# A nanobody against an EthD domain, one substitution at a time

Our starting design is a 125-residue nanobody that lays its CDR3 loop along a strand of its target, an EthD domain-containing protein from Actinomycetes. CDR1, CDR2 and part of the framework rest against a neighbouring helix and loop.

Target sequence: MSYQISVCYGTPDDPAAFDEYYRTTHVPLAAKVPGLAGLSWGKCRSLDGSEPQFYAVAQLRFATEADLQQALASPEMKAAGKDVRNFATGGASMFVQQLESPLS

Starting nanobody: EVQLVESGGGLVQPGGSLRLSCAASGVTGDIVLVGWFRQAPGKGREFVATHPSFAGVVRTNYADSVKGRFTISRDNAGNSVYLQMNSLRAEDTAVYYCLFVVNYSSDGIDLEFYWGQGTQVTVSS

The predicted pose of the binder on its target:
Amino acid sequence: MSYQISVCYGTPDDPAAFDEYYRTTHVPLAAKVPGLAGLSWGKCRSLDGSEPQFYAVAQLRFATEADLQQALASPEMKAAGKDVRNFATGGASMFVQQLESPLS
Amino acid sequence: EVQLVESGGGLVQPGGSLRLSCAASGVTGDIVLVGWFRQAPGKGREFVATHPSFAGVVRTNYADSVKGRFTISRDNAGNSVYLQMNSLRAEDTAVYYCLFVVNYSSDGIDLEFYWGQGTQVTVSS
């Protein structure tokens, strides 16, 4: 079992500025969050070639629920969340999920 | 398989110094951040120092409580990280964890965070 925070970003006013800020400023701030197991981010494409619902999606992975809960309560997570407004001009939607492994 | 080996902890008097070391093996991706975190009894794990290198921009970061006393460094090969701790105080007593963050994407962001098992630092009053 693992846990994930997903952040879905809407299309920003300036995609190049978004990408640069995310890589050089936001990710180092997110890396201060205690207990991260992984962080992935990528730009979206629709399977049919139309405009995707979200510009980009990030996943913050945690190995346990305890790690997730400590991270959510941390000042570092609060700081990372506040930083979203500095680049996410198209908005951001966030949610948590428990990732289930296939059982044999 | 990535493995981290921490060393250098121990018992020290207030005002003393310790140097923590952490060596990584089995890394096949790009190491884009190294760091140290700590966890005091009854508290959550907290940031101490990081040395990011994302997109070629590097700036060391320190928690306010350790600025001027602790120095993070890494060797030229990039597989070891160090924490020089000077002017130690009772409040620095904690388990210290090293962190290696590895990017597995050649042109994007796909980070894996590797944590050490922890090394105890005790500053007796």

Numbering runs sequentially along each chain and follows no antibody scheme. In CDR3, Ile109, Leu111 and Phe113 form backbone hydrogen bonds with the target's Trp41, Leu39 and Ala37, respectively, much as strands pair in a sheet. Between them, Asp110 hydrogen-bonds to target Ser40, and Glu112 makes a salt bridge with target Arg61. The binder's Leu33 and Phe54 meet the helix at Ala31 and Pro28, while framework residues Phe37, Phe47 and Trp115 cover the target's stretch from Lys32 to Leu36.

Every structure and binding change here is computed, and none is measured. Each round makes one substitution in the parent, the best design so far.

## Round 1: Ala55 to Val

Does changing Ala55 to Val in CDR2 raise, lower or preserve predicted binding? It lowers it. Alanine grazes the target's helix at Arg23 and Thr24, while valine grazes only Arg23. The branched side chain may fit this loop less comfortably, though such faint contacts explain little. Alanine stays.

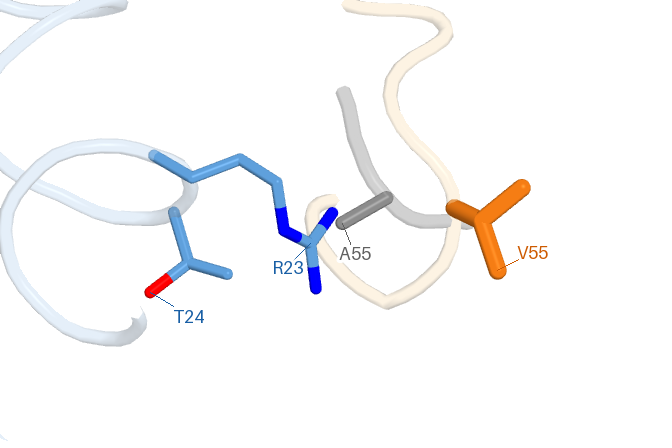
Ala55 to Val beside target Arg23 and Thr24, with the old side chain in gray, the new in orange and target residues in blue. Each close-up shows one of several predicted models, with close polar atoms joined by dashes; a bond that most other predictions lack is treated as absent in the text.

## Round 2: Leu111 to Val

Does Leu111 to Val in CDR3 bring stronger binding than the parent's? No, predicted binding weakens sharply. Leucine rests against target Leu39, pairs with its backbone, and also hydrogen-bonds through its own backbone to target Arg61. With valine, the nanobody cannot be placed reliably. Valine offers the same backbone groups, so leucine's longer reach or its shape probably matters. We keep leucine.

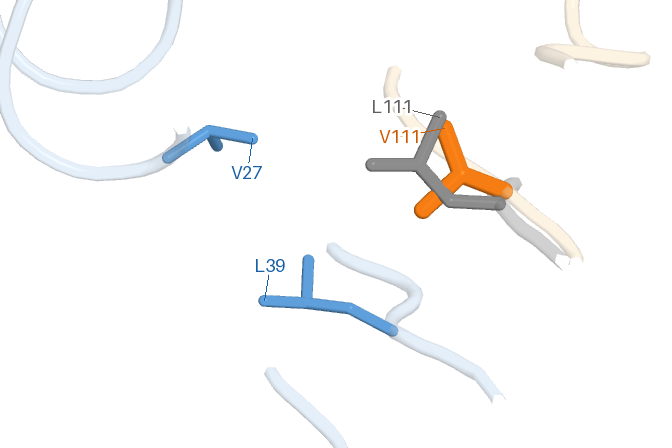
Leu111 to Val, with target Val27 and Leu39.

## Round 3: Leu99 to Thr

What is the modelled outcome of Leu99 to Thr, at the base of CDR3? An improvement. Leucine only brushes target Ala31, and the smaller, more polar threonine makes no lasting contact with the target.

The gains appear in the framework, where Arg45 now leans on target Pro34 and Phe47 gains a backbone hydrogen bond to target Glu76. Less bulk at 99 may let this face of the nanobody settle closer. Thr99 is carried forward.

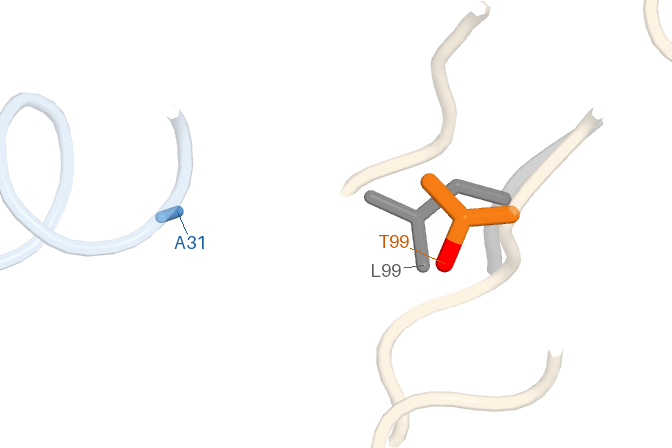
Leu99 to Thr, with target Ala31.

## Round 4: Ile109 to Leu

What should we expect from Ile109 to Leu in CDR3? Probably much weaker binding. Isoleucine nestles against the target's Tyr22, Arg23 and Trp41, where helix meets strand, and pairs with the Trp41 backbone. The leucine variant finds no dependable placement.

These side chains are isomers, which points to shape. Isoleucine branches at the beta carbon, next to the backbone, and such branching tends to favor an extended strand. The parent stands.

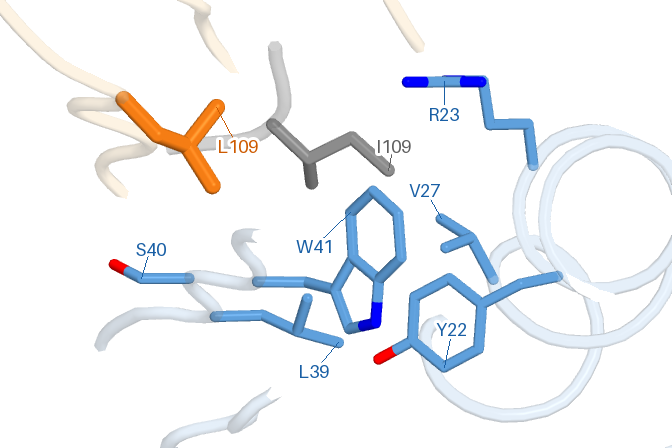
Ile109 to Leu, overlaid on the parent's pose, with target Tyr22, Arg23, Val27, Leu39, Ser40 and Trp41.

## Round 5: Ile109 to Asp

Is Ile109 to Asp predicted to strengthen or weaken binding? To weaken it greatly. A negative charge might seem a good partner for target Arg23, yet no convincing bound arrangement emerges. Isoleucine also covers the target's aromatic Tyr22 and Trp41, and stripping water from a carboxylate to put it there is likely to be costly. Isoleucine stays.

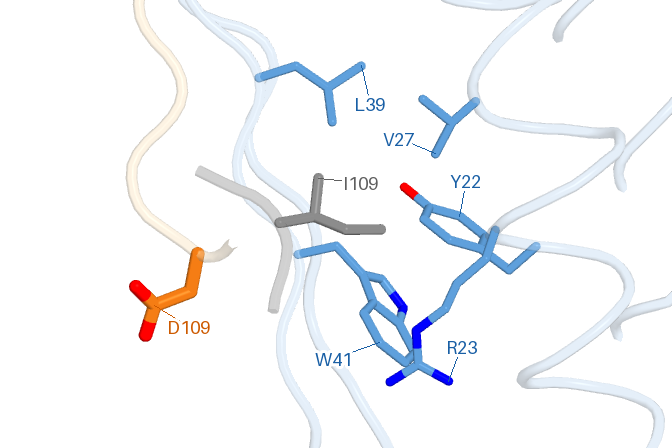
Ile109 to Asp, with target Tyr22, Arg23, Val27, Leu39 and Trp41.

## Round 6: Ile109 to Met

Would the Ile109 to Met variant outcompete the parent for the target? No, it is predicted to lose. Methionine keeps the backbone bond to target Trp41 and the contact with Arg23, but its side chain trades the Tyr22 and Trp41 rings for Val27. A flexible, unbranched chain seems able to fit here without reproducing isoleucine's hold on the aromatics. The parent is unchanged.

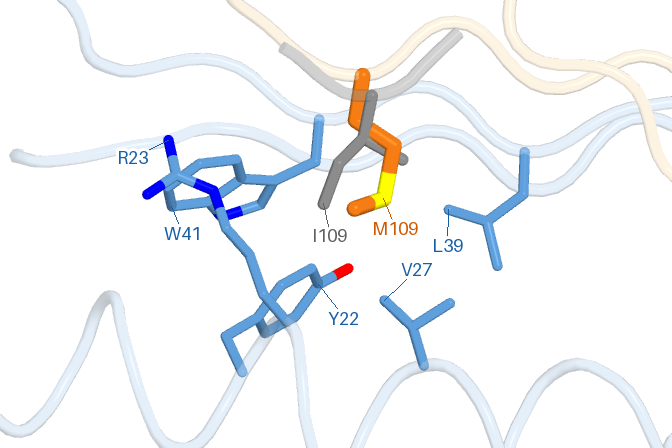
Ile109 to Met among target Tyr22, Arg23, Val27, Leu39 and Trp41.

## Round 7: Leu111 to Val

With Thr99 now in the parent, does Leu111 to Val raise, lower or preserve computed binding? It lowers it steeply. The parent's leucine holds target Leu39 by both side chain and backbone, whereas the valine variant again has no trustworthy position on the target. The change at 99 apparently does nothing to relax the preference at 111, and leucine remains.

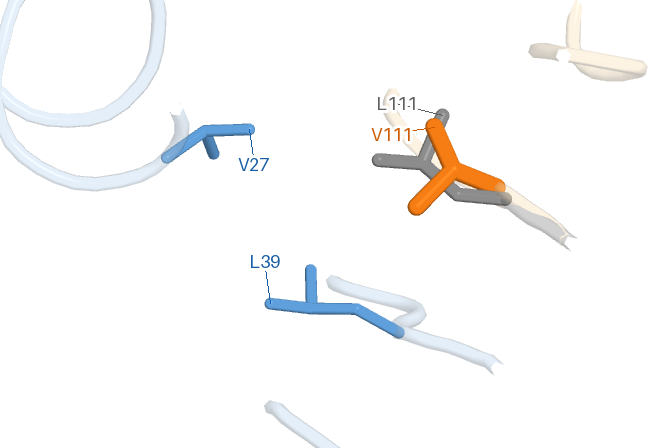
Leu111 to Val beside target Val27 and Leu39.

## Round 8: Ile109 to Phe

Does Ile109 to Phe give stronger binding than the parent's? No, modelled binding falls a long way. A ring could in principle stack with target Tyr22 or Trp41, both of which isoleucine touches, but this variant yields no well-defined complex to inspect. Hydrophobic character alone appears insufficient here. We keep isoleucine.

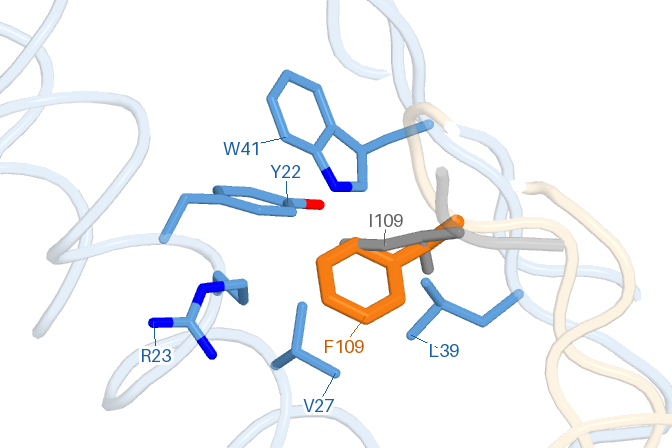
Ile109 to Phe, with target Tyr22, Arg23, Val27, Leu39 and Trp41.

## Round 9: Ile109 to Ala

What does Ile109 to Ala do to predicted binding? It brings a large reduction, and the nanobody's placement becomes uncertain. A lone methyl group can replace little of isoleucine's contact with target Tyr22, Arg23 and Trp41, and alanine is less inclined to form a strand. The backbone pairing probably needs support from the side chain. The parent stands.

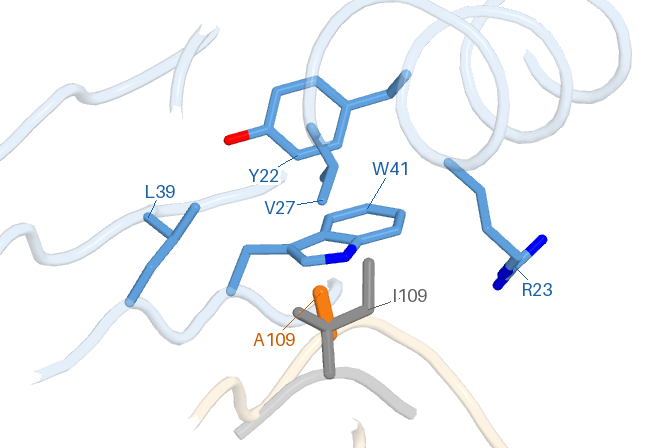
Ile109 to Ala near target Tyr22, Arg23, Val27, Leu39 and Trp41.

## Round 10: Leu33 to Ile

What is the expected outcome of Leu33 to Ile in CDR1? Probably improved binding. In this parent, leucine only skims target Ala31, while isoleucine lightly touches both Ala31 and Pro28.

Firmer contacts appear in CDR2, where Pro52 settles onto target Pro28 and Phe54 onto target Arg23. Moving the branch point may help seat that neighbouring loop along the helix. Ile33 joins Thr99 in the new parent.

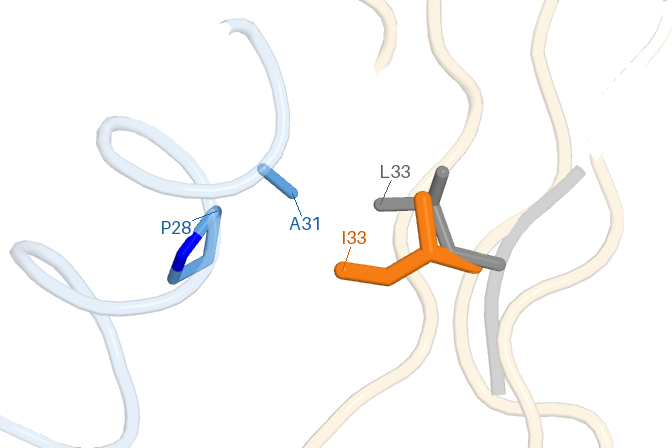
Leu33 to Ile, with target Pro28 and Ala31.

## Round 11: Glu112 to Trp

Is Glu112 to Trp in CDR3 predicted to strengthen or weaken binding? Neither; it stays about the same. Glutamate's salt bridge to target Arg61 gives way to glancing contacts with Ala37, Gly38 and Arg61, and the binder's Pro52 loses its hold on target Pro28. The salt bridge may be worth little overall, as is common when water competes for the charges. Glutamate stays.

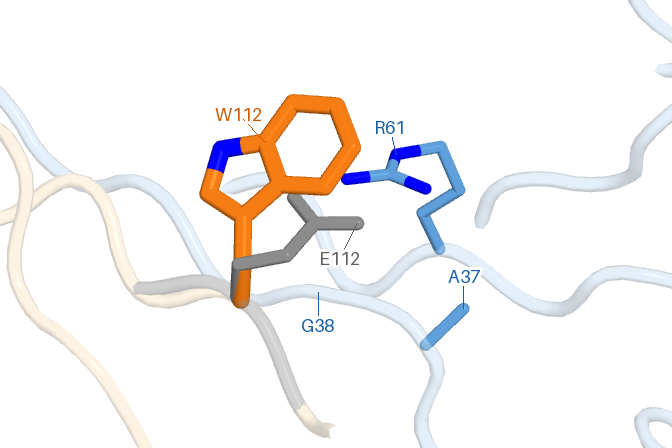
Glu112 to Trp, with target Ala37, Gly38 and Arg61.

## Round 12: Glu112 to Leu

Would the Glu112 to Leu variant outcompete the parent? Plausibly not; they are predicted to be evenly matched. Leucine cannot form the salt bridge and merely brushes target Ala37, Gly38 and Arg61. However, the binder's Asp110, on the same side of the strand, now pairs with that arginine, which may offset any loss. The substitution is not kept.

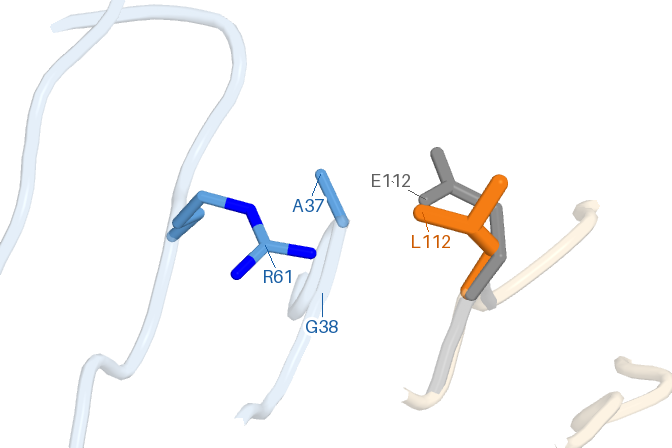
Glu112 to Leu beside target Ala37, Gly38 and Arg61.

## Round 13: Asp110 to Glu

Does Asp110 to Glu in CDR3 raise, lower or preserve modelled binding? It preserves it. Both acids hydrogen-bond to Ser40 on the target's strand. There seems to be room for glutamate's extra methylene, but the added length finds no new partner, and aspartate remains in the parent.

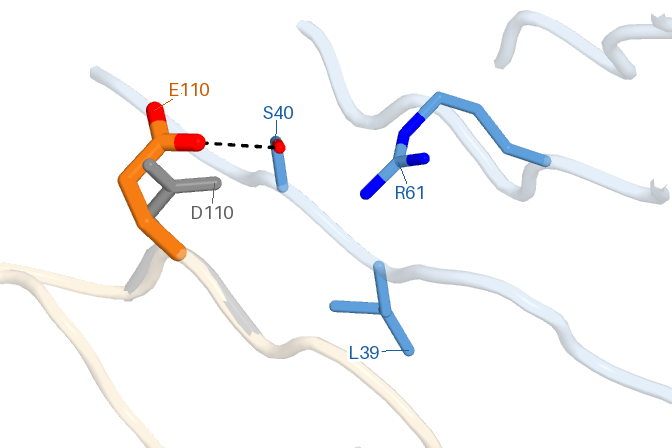
Asp110 to Glu, with target Leu39, Ser40 and Arg61.

## Round 14: Pro52 to Val

Does Pro52 to Val in CDR2 bring stronger binding than the parent's? Yes, stronger binding is predicted. Both residues sit against target Pro28, so the contacts alone do not explain the gain. Valine may fit that nonpolar ring more closely, or free the backbone from proline's constraint. Val52 is carried forward with Ile33 and Thr99.

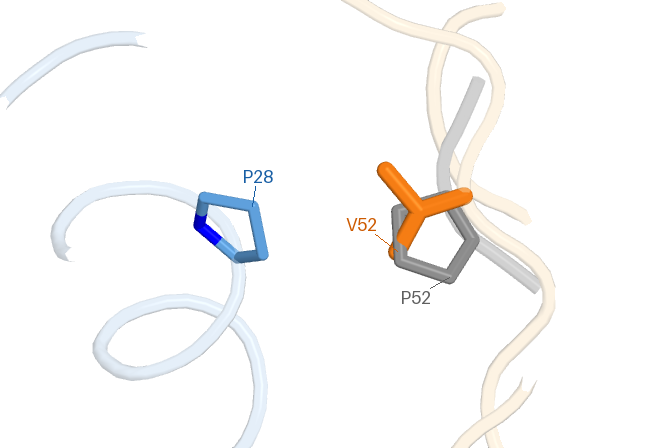
Pro52 to Val, with target Pro28.

## Round 15: Ala55 to Lys

What is the computed outcome of Ala55 to Lys? No meaningful shift. Alanine by now lies against target Arg23, and lysine does the same. Like charges might repel, but lysine's flexible chain can plausibly supply the contact while pointing its charged tip toward water. We keep alanine.

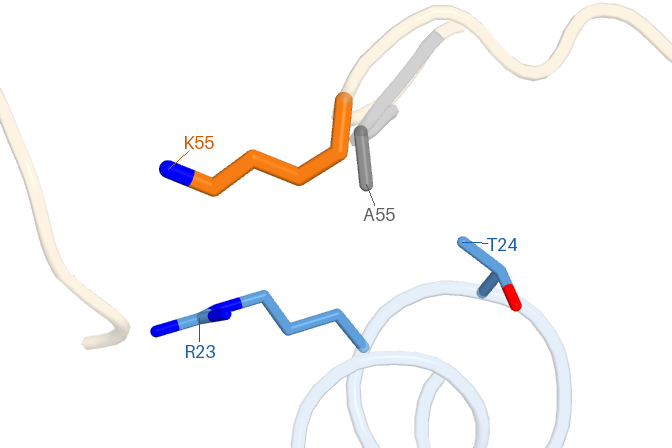
Ala55 to Lys, with target Arg23 and Thr24.

## Round 16: Arg59 to Lys

What should we expect from Arg59 to Lys in CDR2? Probably unchanged binding. Arginine donates a hydrogen bond to the backbone of target Thr24. Lysine keeps the charge but gives up that bond, making only faint contact with target Pro28. This suggests the bond contributes little. Arginine stays.

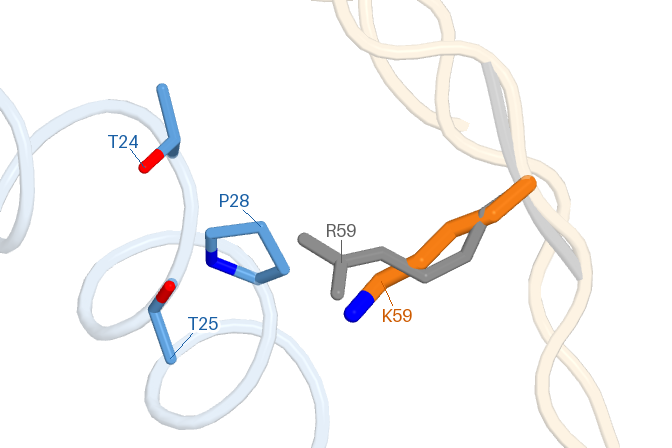
Arg59 to Lys, with target Thr24, Thr25 and Pro28.

## Round 17: Ile109 to Val

Is Ile109 to Val predicted to strengthen or weaken binding? Neither; it holds roughly level. In this parent, isoleucine rests on target Tyr22 and Trp41. Valine lets go of Tyr22 but retains both the side-chain contact and the backbone bond with Trp41.

Valine shares isoleucine's beta branch, which supports the inference that shape near the backbone matters more here than length. The parent keeps isoleucine.

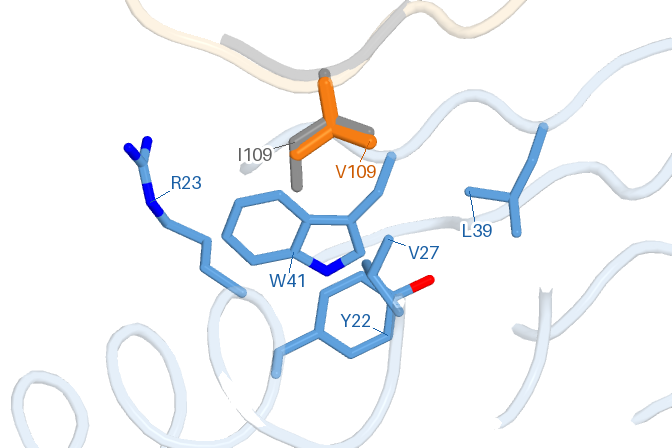
Ile109 to Val, with target Tyr22, Arg23, Val27, Leu39 and Trp41.

## Round 18: Ile109 to Tyr

Would the Ile109 to Tyr variant outcompete the parent? No, it is expected to lose. Tyrosine keeps the packing and backbone bond with target Trp41 but exchanges Tyr22 for Arg23, while the binder's Asp110 gains a salt bridge to target Arg61. The missing beta branch may account for the decline, though the contacts leave open why tyrosine costs less than phenylalanine did in an earlier parent. Isoleucine stays.

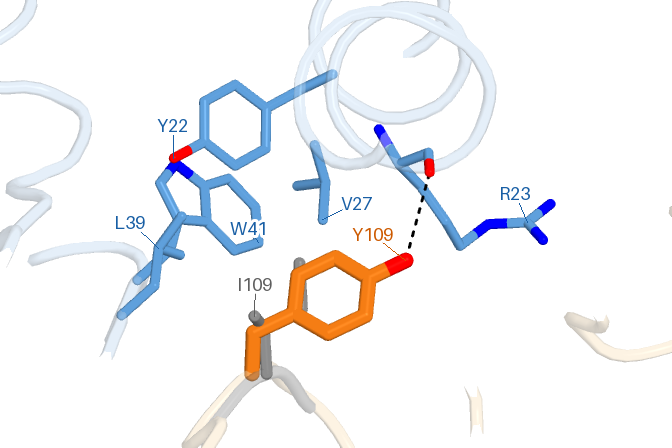
Ile109 to Tyr among target Tyr22, Arg23, Val27, Leu39 and Trp41.

## What this target wants from a binder

The best design comes from round 14 and combines Leu33 to Ile, Pro52 to Val and Leu99 to Thr. Its interface is confidently modelled, and its predicted binding is far better than the starting design's.

Final nanobody: EVQLVESGGGLVQPGGSLRLSCAASGVTGDIVIVGWFRQAPGKGREFVATHVSFAGVVRTNYADSVKGRFTISRDNAGNSVYLQMNSLRAEDTAVYYCTFVVNYSSDGIDLEFYWGQGTQVTVSS

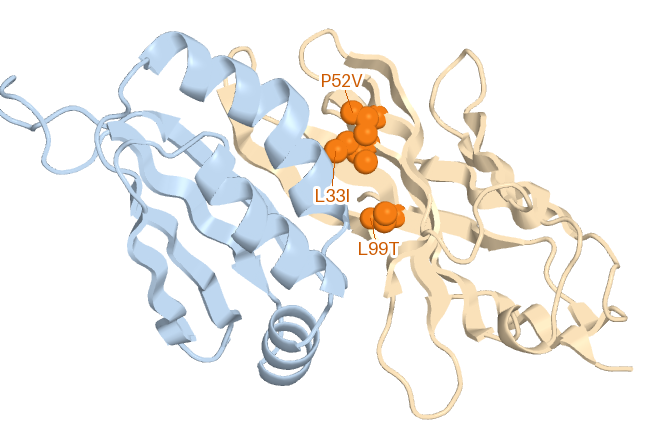
The final complex, with the target in pale blue, the binder in pale orange and the substituted side chains Ile33, Val52 and Thr99 as orange spheres.

The predictions favor a CDR3 that pairs with the target's strand from Ala37 to Trp41, through binder positions 109, 111 and 113. Position 109 wants a beta-branched hydrophobic residue, isoleucine or valine, against target Trp41. Position 111 wants leucine against target Leu39. Phe113 and the framework's Phe37, Phe47 and Trp115 contact the target in both the starting and final designs, though none was varied.

Along the target's helix, the predictions favor the compact, branched Ile33 and Val52 near its Pro28, with the small Thr99 probably helping indirectly. Other binder positions are more forgiving: 110 accepts either acid, 59 accepts arginine or lysine, and 112 can give up its salt bridge.

The substitutions to avoid are valine at 111 and leucine, aspartate, phenylalanine or alanine at 109, all with large predicted losses. Methionine or tyrosine at 109 and valine at 55 carry smaller but clear predicted costs.